# Minibinder variants against a ThuA-like domain-containing protein

The target was a ThuA-like domain-containing protein from Actinomycetes.

Target sequence: MTTHDPESTGVRIIALVSSPNRPAQMGATPVVAHDPIERVDIYDFAHLNLDGVTGILITGMCDQEFLSRQQPKLEAFVRAGGRVLINGHVTKPFLPGLPKWRKLMFSRPEDLVIEPANPHPIWQGIDLADVLYRTGVPGAHTRAELEQIGVAGFYGRGYAVRLPADATVINTIGPLRAPIDYAFPLGDGEVAVHQGLDLEAFPDAPGTTLGSFAPNVRAWLGSTR

Starting binder sequence: MLSDEELYRRLWAAYEEAAREKGMTEAELFFELVDLLENLDAFRDWLRDFTDDNFPDPEDKARVAWYISYLLGVDEDDIQDIVDSL

Backbone model:
């Protein structure tokens, strides 16, 4: 629809998802009546009107080959001051400066210890000790068992191999401090990458700080430059 | 021979020191190591120097050399060759 409506006073944030029409149990983040982020099928992106959009979130399961063919539109959005958060591994770079993923090898819990390197608004108030450990070993595990086996679910098994010179490394993993969260400017905007599970999907729950991701992501993607 | 915990703790400290001695952040050193993997002879030379400087027990040297190589995704046959050549 061609829009002639007055510019909304609200913030418009788009999530590009690969399966927006699938039932919640089978697809990306479930849609609820008060979901603050507008979910859009990634394959509709080419014709999507970005008027009023300040931030774009890309979920970890998106078709990055398709996104690479949409680079001119996405790049123009960021260079004009837009913010993009990418969840998951970058298997096919689709923005300038975006590094390729390399598989993280690990054999013990210490290989998966996460350390902060530099602050970023998305990570404000997050205690990395709250990272939920999950493994490729089937079944439920106690925390003590997860500390023996390591973390598989929160962070994907990958890291960045090269970043732009003006990039900020946010978090690292393991004794060699491989970068797993990072951000870099692109024109007037910014690209942030989390190489793991969709940050915005963590629920607010007692006893953990991870619920702060959802409001932090929204605030960051909703900020004007 | 260091326990696994002591070996891990020393590796963390030694890596931070190695970066600082070169005027680099740990991330900059990490990217240098990834670049060295394009030439396994250069990677071996770095690994020898790093482990000689920080792990005087030959058993610990071999353990750390194997461990770093594994974490960086070096093929296991090449890891064995590297460790045997140190």

All structures and binding effects described here were computed, and none was measured.

## 1. Mutant L71V

The L71V edit was predicted to compromise affinity for the target. In the starting design, binder L71 on helix 4 rested against target D111, P175 and L176. With valine there, the binder could not be placed reliably on the target. The shorter, β-branched side chain may have fallen short of this patch or suited the helix less well. The starting design remained the parent.

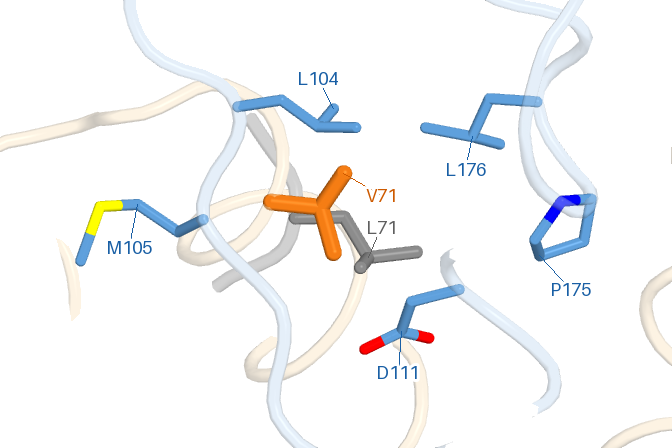
L71V with target D111, P175 and L176, showing the old side chain in gray, the new one in orange and target residues in blue. The close-ups each come from a single predicted structure, whose polar contacts are dashed; the discussion ignores those that don't recur across predictions.

## 2. Mutant W12R

With W12R, the binder was predicted to bind more strongly than the parent. Binder W12 on helix 1 had lain across target V113, E115, G174, P175 and R177. Arginine kept the P175 contact and formed a salt bridge with target E115, although it sat near the positive charge of target R177.

Elsewhere, binder E26 gained a salt bridge with target R177, and the backbone of binder L72 gained a hydrogen bond to target R102. These polar gains apparently outweighed the lost packing, which included binder L11 against target P175 and binder I68 against target L176. This mutant became the parent.

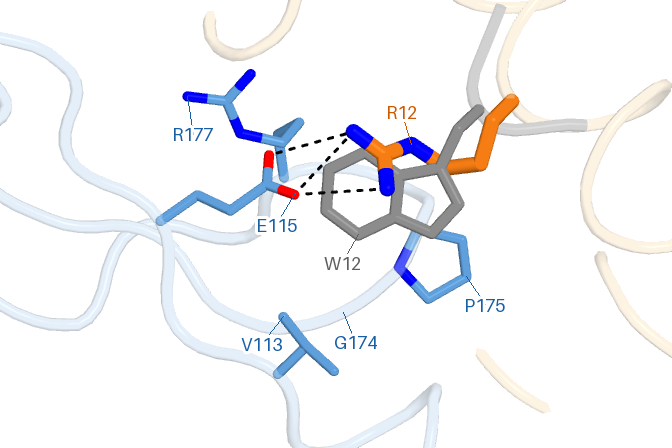
W12R with target V113, E115, P175 and R177.

## 3. Mutant R12L+L72Y

Predicted binding after R12L+L72Y deteriorated sharply. In the parent, binder R12 paired with target E115, while binder L72 on helix 4 lay against target L176. The mutant gave no dependable bound arrangement, so its contacts were unknown. Leucine cannot form the salt bridge, and tyrosine may have been too bulky beside target L176, but the two effects could not be separated. Neither edit was kept.

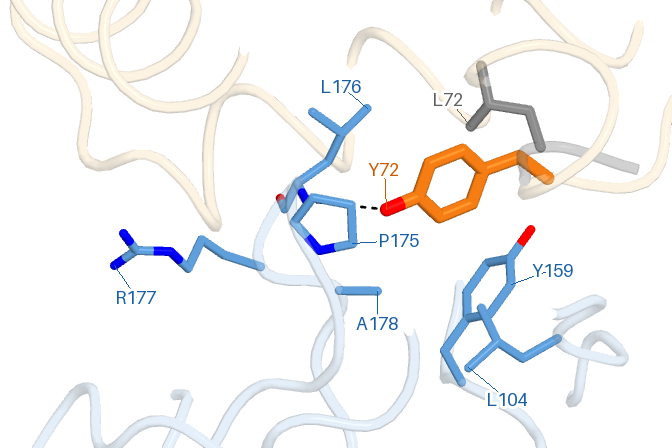
L72Y with target L104, Y159, L176 and A178.

## 4. Mutant F31D+Y67S

Our calculations indicated that F31D+Y67S favored complex formation. Binder F31 on helix 2 had made nonpolar contacts with target V161, L163 and P179. Aspartate instead lay against target R162 and hydrogen-bonded to its backbone. On helix 4, binder Y67 had contacted target R108, D111 and P175, with a hydrogen bond to D111, whereas serine only grazed R108.

Helix 1 contacts also shifted. Binder Y8 exchanged a hydrogen bond to the backbone of target E110 for one to target E115 and reached target V113, and binder L11 regained target P175. Neither edit could be credited alone, and both were carried into the new parent.

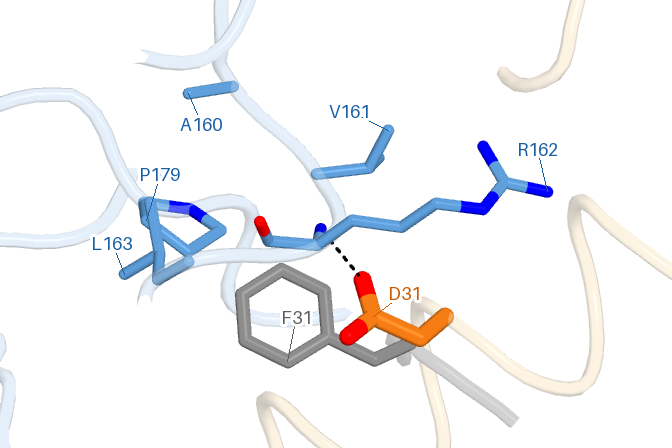
F31D with target V161, R162, L163 and P179.

## 5. Mutant I68M

For I68M, modelling gave severely impaired binding to the target. Binder I68 on helix 4 touched target L176 in the parent, and methionine did the same, so the contacts did not explain the loss. One possibility is that the more flexible side chain fitted less well between the binder's helices. The parent was retained.

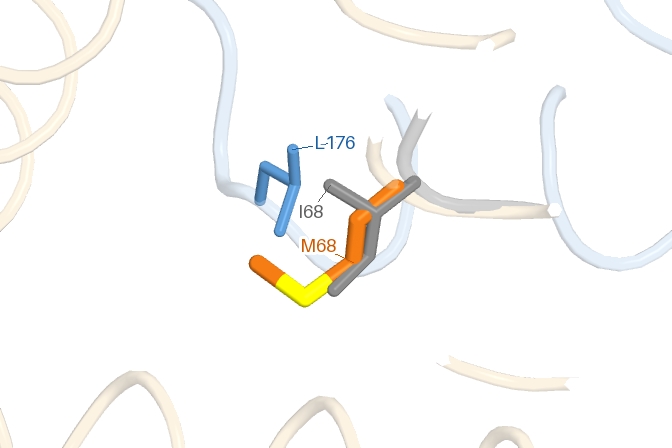
I68M beside target L176.

## 6. Mutant R12F

The R12F edit greatly reduced predicted affinity. Phenylalanine spread over target V113, E115, G174, P175 and R177, much as the original tryptophan had, and made a backbone hydrogen bond with R177. The salt bridge to target E115 was gone, however, and binder Y8 lost its contacts with target V113 and E115 while gaining target R108 and D111.

A new salt bridge between binder E16 and target R177 evidently did not compensate. Together with W12R, this suggested that pairing with target E115 mattered more here than aromatic coverage. Binder R12 stayed.

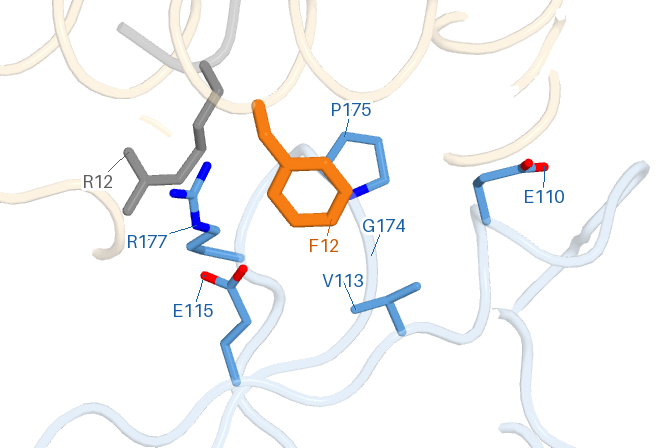
R12F with target V113, E115, G174, P175 and R177.

## 7. Mutant L72S

The L72S mutant was predicted to bind far more weakly than the parent. The backbone hydrogen bond from binder position 72 to target R102 survived, but the small, polar serine lost leucine's contact with target L176. Hydrophobic cover of L176 therefore seemed to be an important job of this side chain. The edit was dropped.

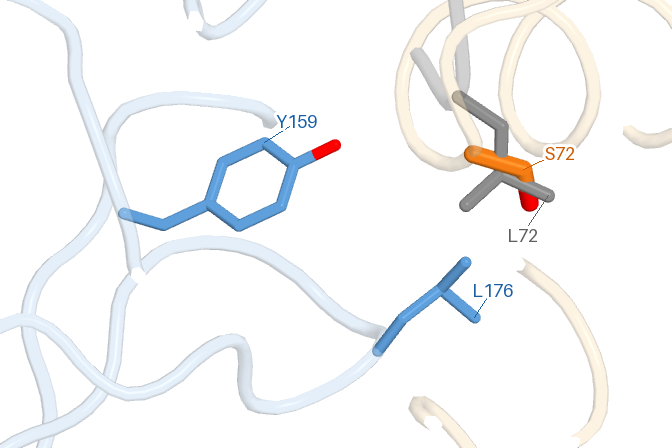
L72S with target Y159 and L176.

## 8. Mutant L33Y

Computed binding after L33Y fell steeply. Binder L33 on helix 2 had only brushed target L176, and no trustworthy placement of the mutant emerged. With so little direct contact to lose, the larger tyrosine may have crowded the interface or disturbed the binder's own core. The parent was unchanged.

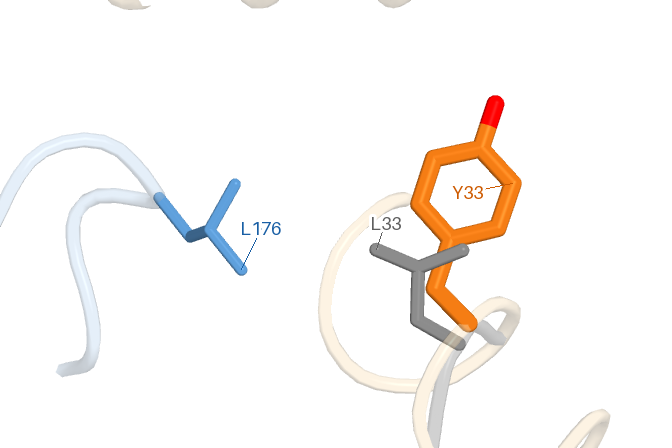
L33Y near target L176.

## 9. Mutant E5K

The calculations indicated that E5K disfavored complex formation. Binder position 5, near the start of helix 1, made only glancing contact with target E110 as either glutamate or lysine. A positive charge near an acidic target residue might look helpful, but no salt bridge formed, and the contacts left the decline unexplained. Binder E5 was kept.

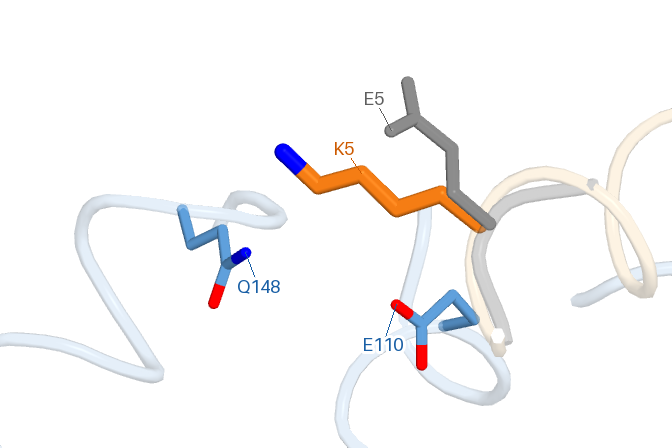
E5K with target E110 and Q148.

## 10. Mutant Y70G

Modelling of Y70G showed greatly impaired binding. Binder Y70 on helix 4 had covered the target loop residues M105, F106 and S107, while glycine kept only a marginal contact with M105. Removing the ring probably gave up the binder's main hold on this stretch, and glycine may also have loosened the helix. The edit was not carried forward.

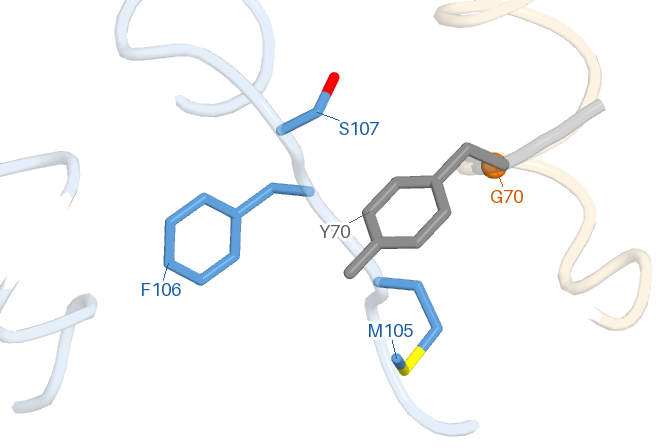
Y70G with target M105, F106 and S107.

## 11. Mutant Y8Q

The Y8Q edit was predicted to compromise affinity severely. Binder Y8 on helix 1 had sat against target E110, V113 and P175 and hydrogen-bonded to target E115. Glutamine still met E110 and P175 and bonded to the E110 backbone, but it reached neither V113 nor E115. Binder D31 also lost its packing against target R162.

Tyrosine seemed to suit this site by combining a broad ring for the nonpolar surface with a distant hydroxyl for the carboxylate. The parent was retained.

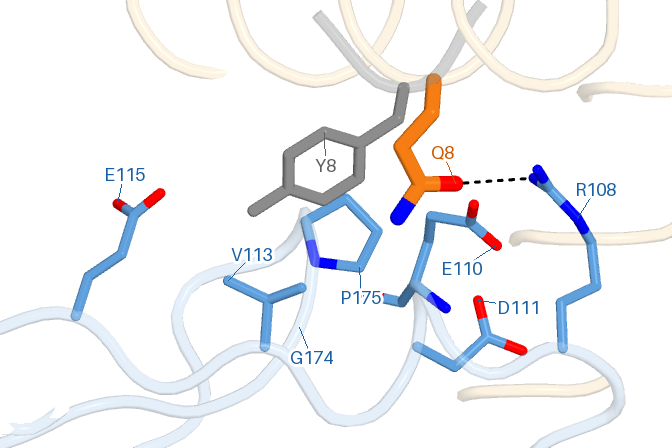
Y8Q with target E110, V113, E115 and P175.

## 12. Mutant D31W

With D31W, the binder was expected to bind more weakly than the parent. Tryptophan on helix 2 lay against target V161 and R162 but lacked aspartate's hydrogen bond to the R162 backbone. This single edit suggested that a small polar partner for the target loop was worth more than added aromatic surface. Binder D31 stayed.

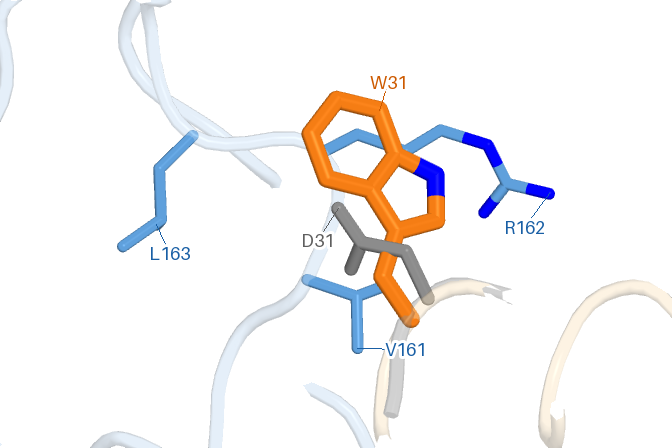
D31W with target V161, R162 and L163.

## 13. Mutant F30L

Predicted binding after F30L improved greatly. Binder F30 on helix 2 had nestled against target Y159, V161, L176 and A178, and leucine met the same residues, so the contacts alone did not account for the gain. A smaller side chain that was still hydrophobic may have let the helix settle more comfortably on this patch. This mutant became the parent.

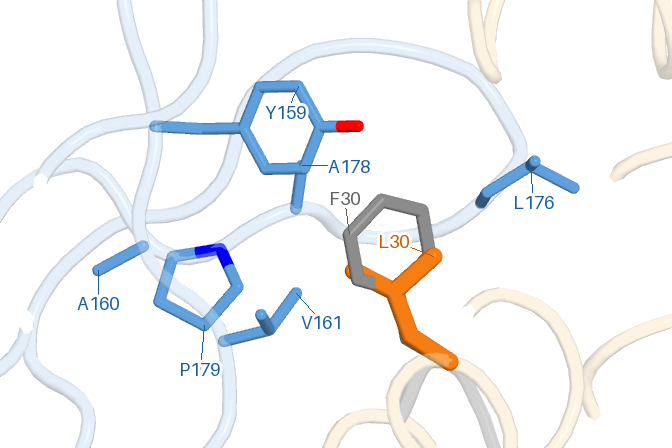
F30L with target Y159, V161, L176 and A178.

## 14. Mutant V34Y

Our calculations indicated that V34Y made complex formation less favorable. Binder V34 on helix 2 touched target R102 in the parent. Tyrosine hydrogen-bonded to target R102 and Y159 and also reached target V161, so the decline ran against the added contacts. Fitting the large ring or burying its hydroxyl may have cost more than those contacts returned. The edit was dropped.

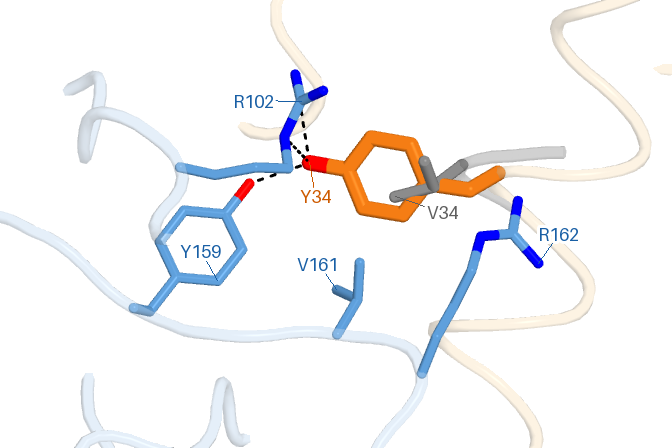
V34Y with target R102, Y159 and V161.

## 15. Mutant L11M+D31Y

For L11M+D31Y, the modelled result was impaired binding. Methionine at binder position 11 on helix 1 kept leucine's contact with target P175. Tyrosine at binder position 31 covered target V161, R162 and L163 but gave up the hydrogen bond to the R162 backbone. That resembled D31W, although a contribution from L11M could not be excluded. Neither edit was kept.

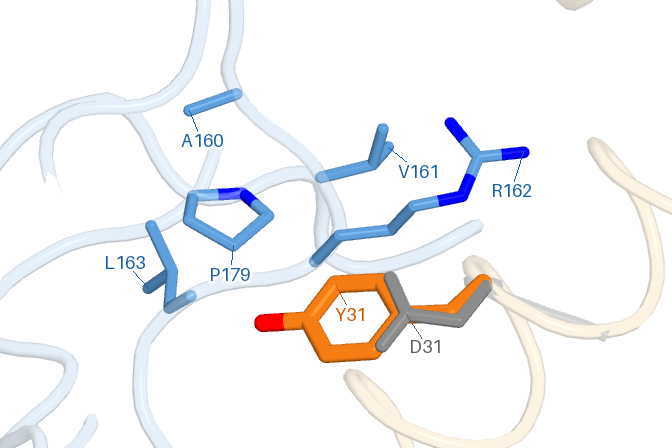
D31Y with target V161, R162 and L163.

## 16. Mutant L71M

The L71M edit was predicted to leave affinity about the same. Methionine stayed on target L176 and reached target L104, while losing leucine's contacts with target D111 and P175. Set beside L71V, this suggested that the position needed a hydrophobic side chain longer than valine, with some freedom in its shape. The parent kept L71.

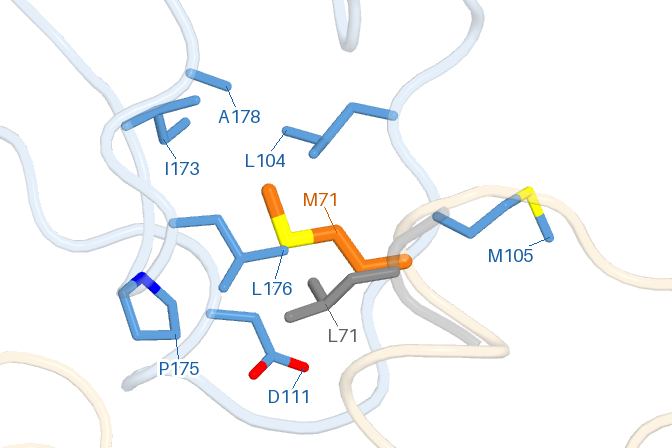
L71M with target L104, D111, P175 and L176.

## 17. Mutant R63Q

The R63Q mutant was computed to bind about as strongly as the parent. Binder R63 on helix 4 had been close to target R108, another positive charge. Glutamine removed that pairing and scarcely reached R108, while binder I68 lost contact with target L176. Either the repulsion was minor or the two changes offset each other. The edit was not adopted.

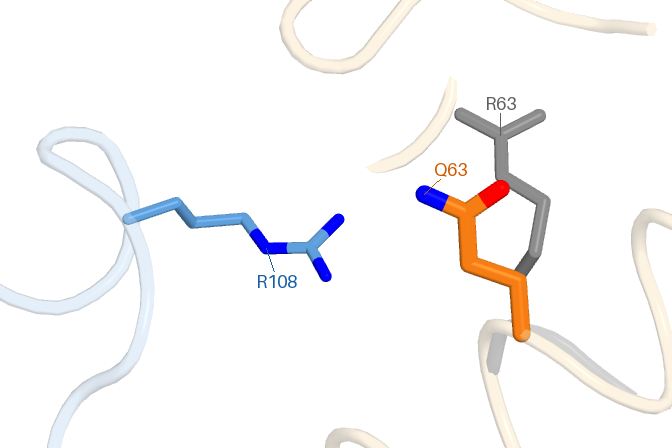
R63Q near target R108.

## 18. Mutant D4H+D31N

Predicted binding after D4H+D31N remained comparable. Binder D4 on helix 1 had formed a salt bridge with target R108 while lying near the like charge of target E110. Histidine instead leaned on R108 and hydrogen-bonded to it, and binder R63 was no longer close to that residue.

Asparagine at binder position 31 preserved both the contact with target R162 and the bond to its backbone. This hinted that hydrogen bonding mattered more there than charge, though the edits could have masked each other. The parent was retained.

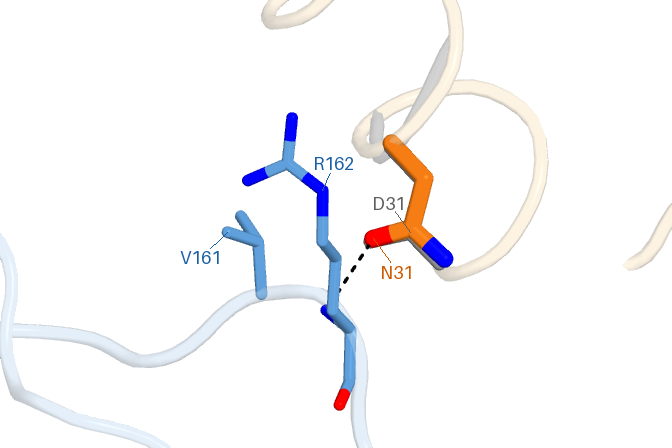
D31N with target V161 and R162.

## Best design

The best design was mutant 13, which carried W12R+F30L+F31D+Y67S relative to the start. It was predicted to bind far better than the starting design, and its interface was modelled with confidence.

Final binder sequence: MLSDEELYRRLRAAYEEAAREKGMTEAELLDELVDLLENLDAFRDWLRDFTDDNFPDPEDKARVAWSISYLLGVDEDDIQDIVDSL

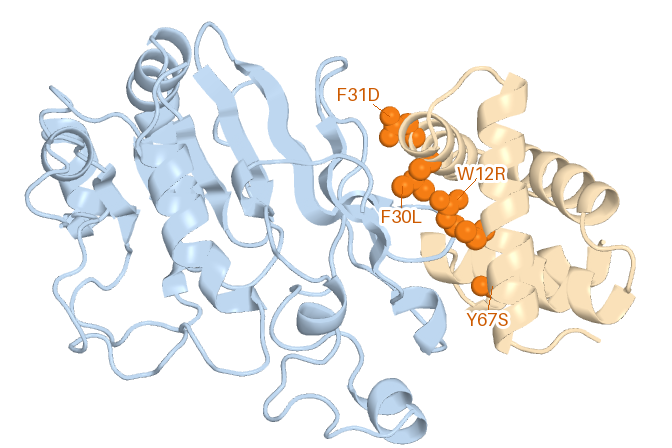
The final complex, with the target in pale blue, the binder in pale orange and the side chains changed by W12R+F30L+F31D+Y67S as orange spheres.

## What this target wants from a binder

The predictions favored a hydrophobic center around target P175 and L176, covered by medium-sized aliphatic side chains. On the binder, this meant leucine at positions 30 and 72, isoleucine at 68, and leucine or methionine at 71. Tyrosine was favored at two flanking sites: binder Y70 over target M105 to S107, and binder Y8 reaching target V113 and E115.

Around that center, they favored specific polar partners. Binder R12 supplied a positive charge for target E115, and aspartate, or probably asparagine, at binder position 31 supplied a hydrogen bond to the target R162 backbone. Binder E26 and D35 formed salt bridges with target R177 and R162, respectively, but were never varied.

The predictions argued against shrinking binder positions 8, 70, 71 or 72, against aromatic residues at 12, 30, 31, 33 or 34, and against I68M and E5K. Removing the like-charge pair at binder R63 brought no computed gain, and extra contacts alone were a poor guide to predicted affinity.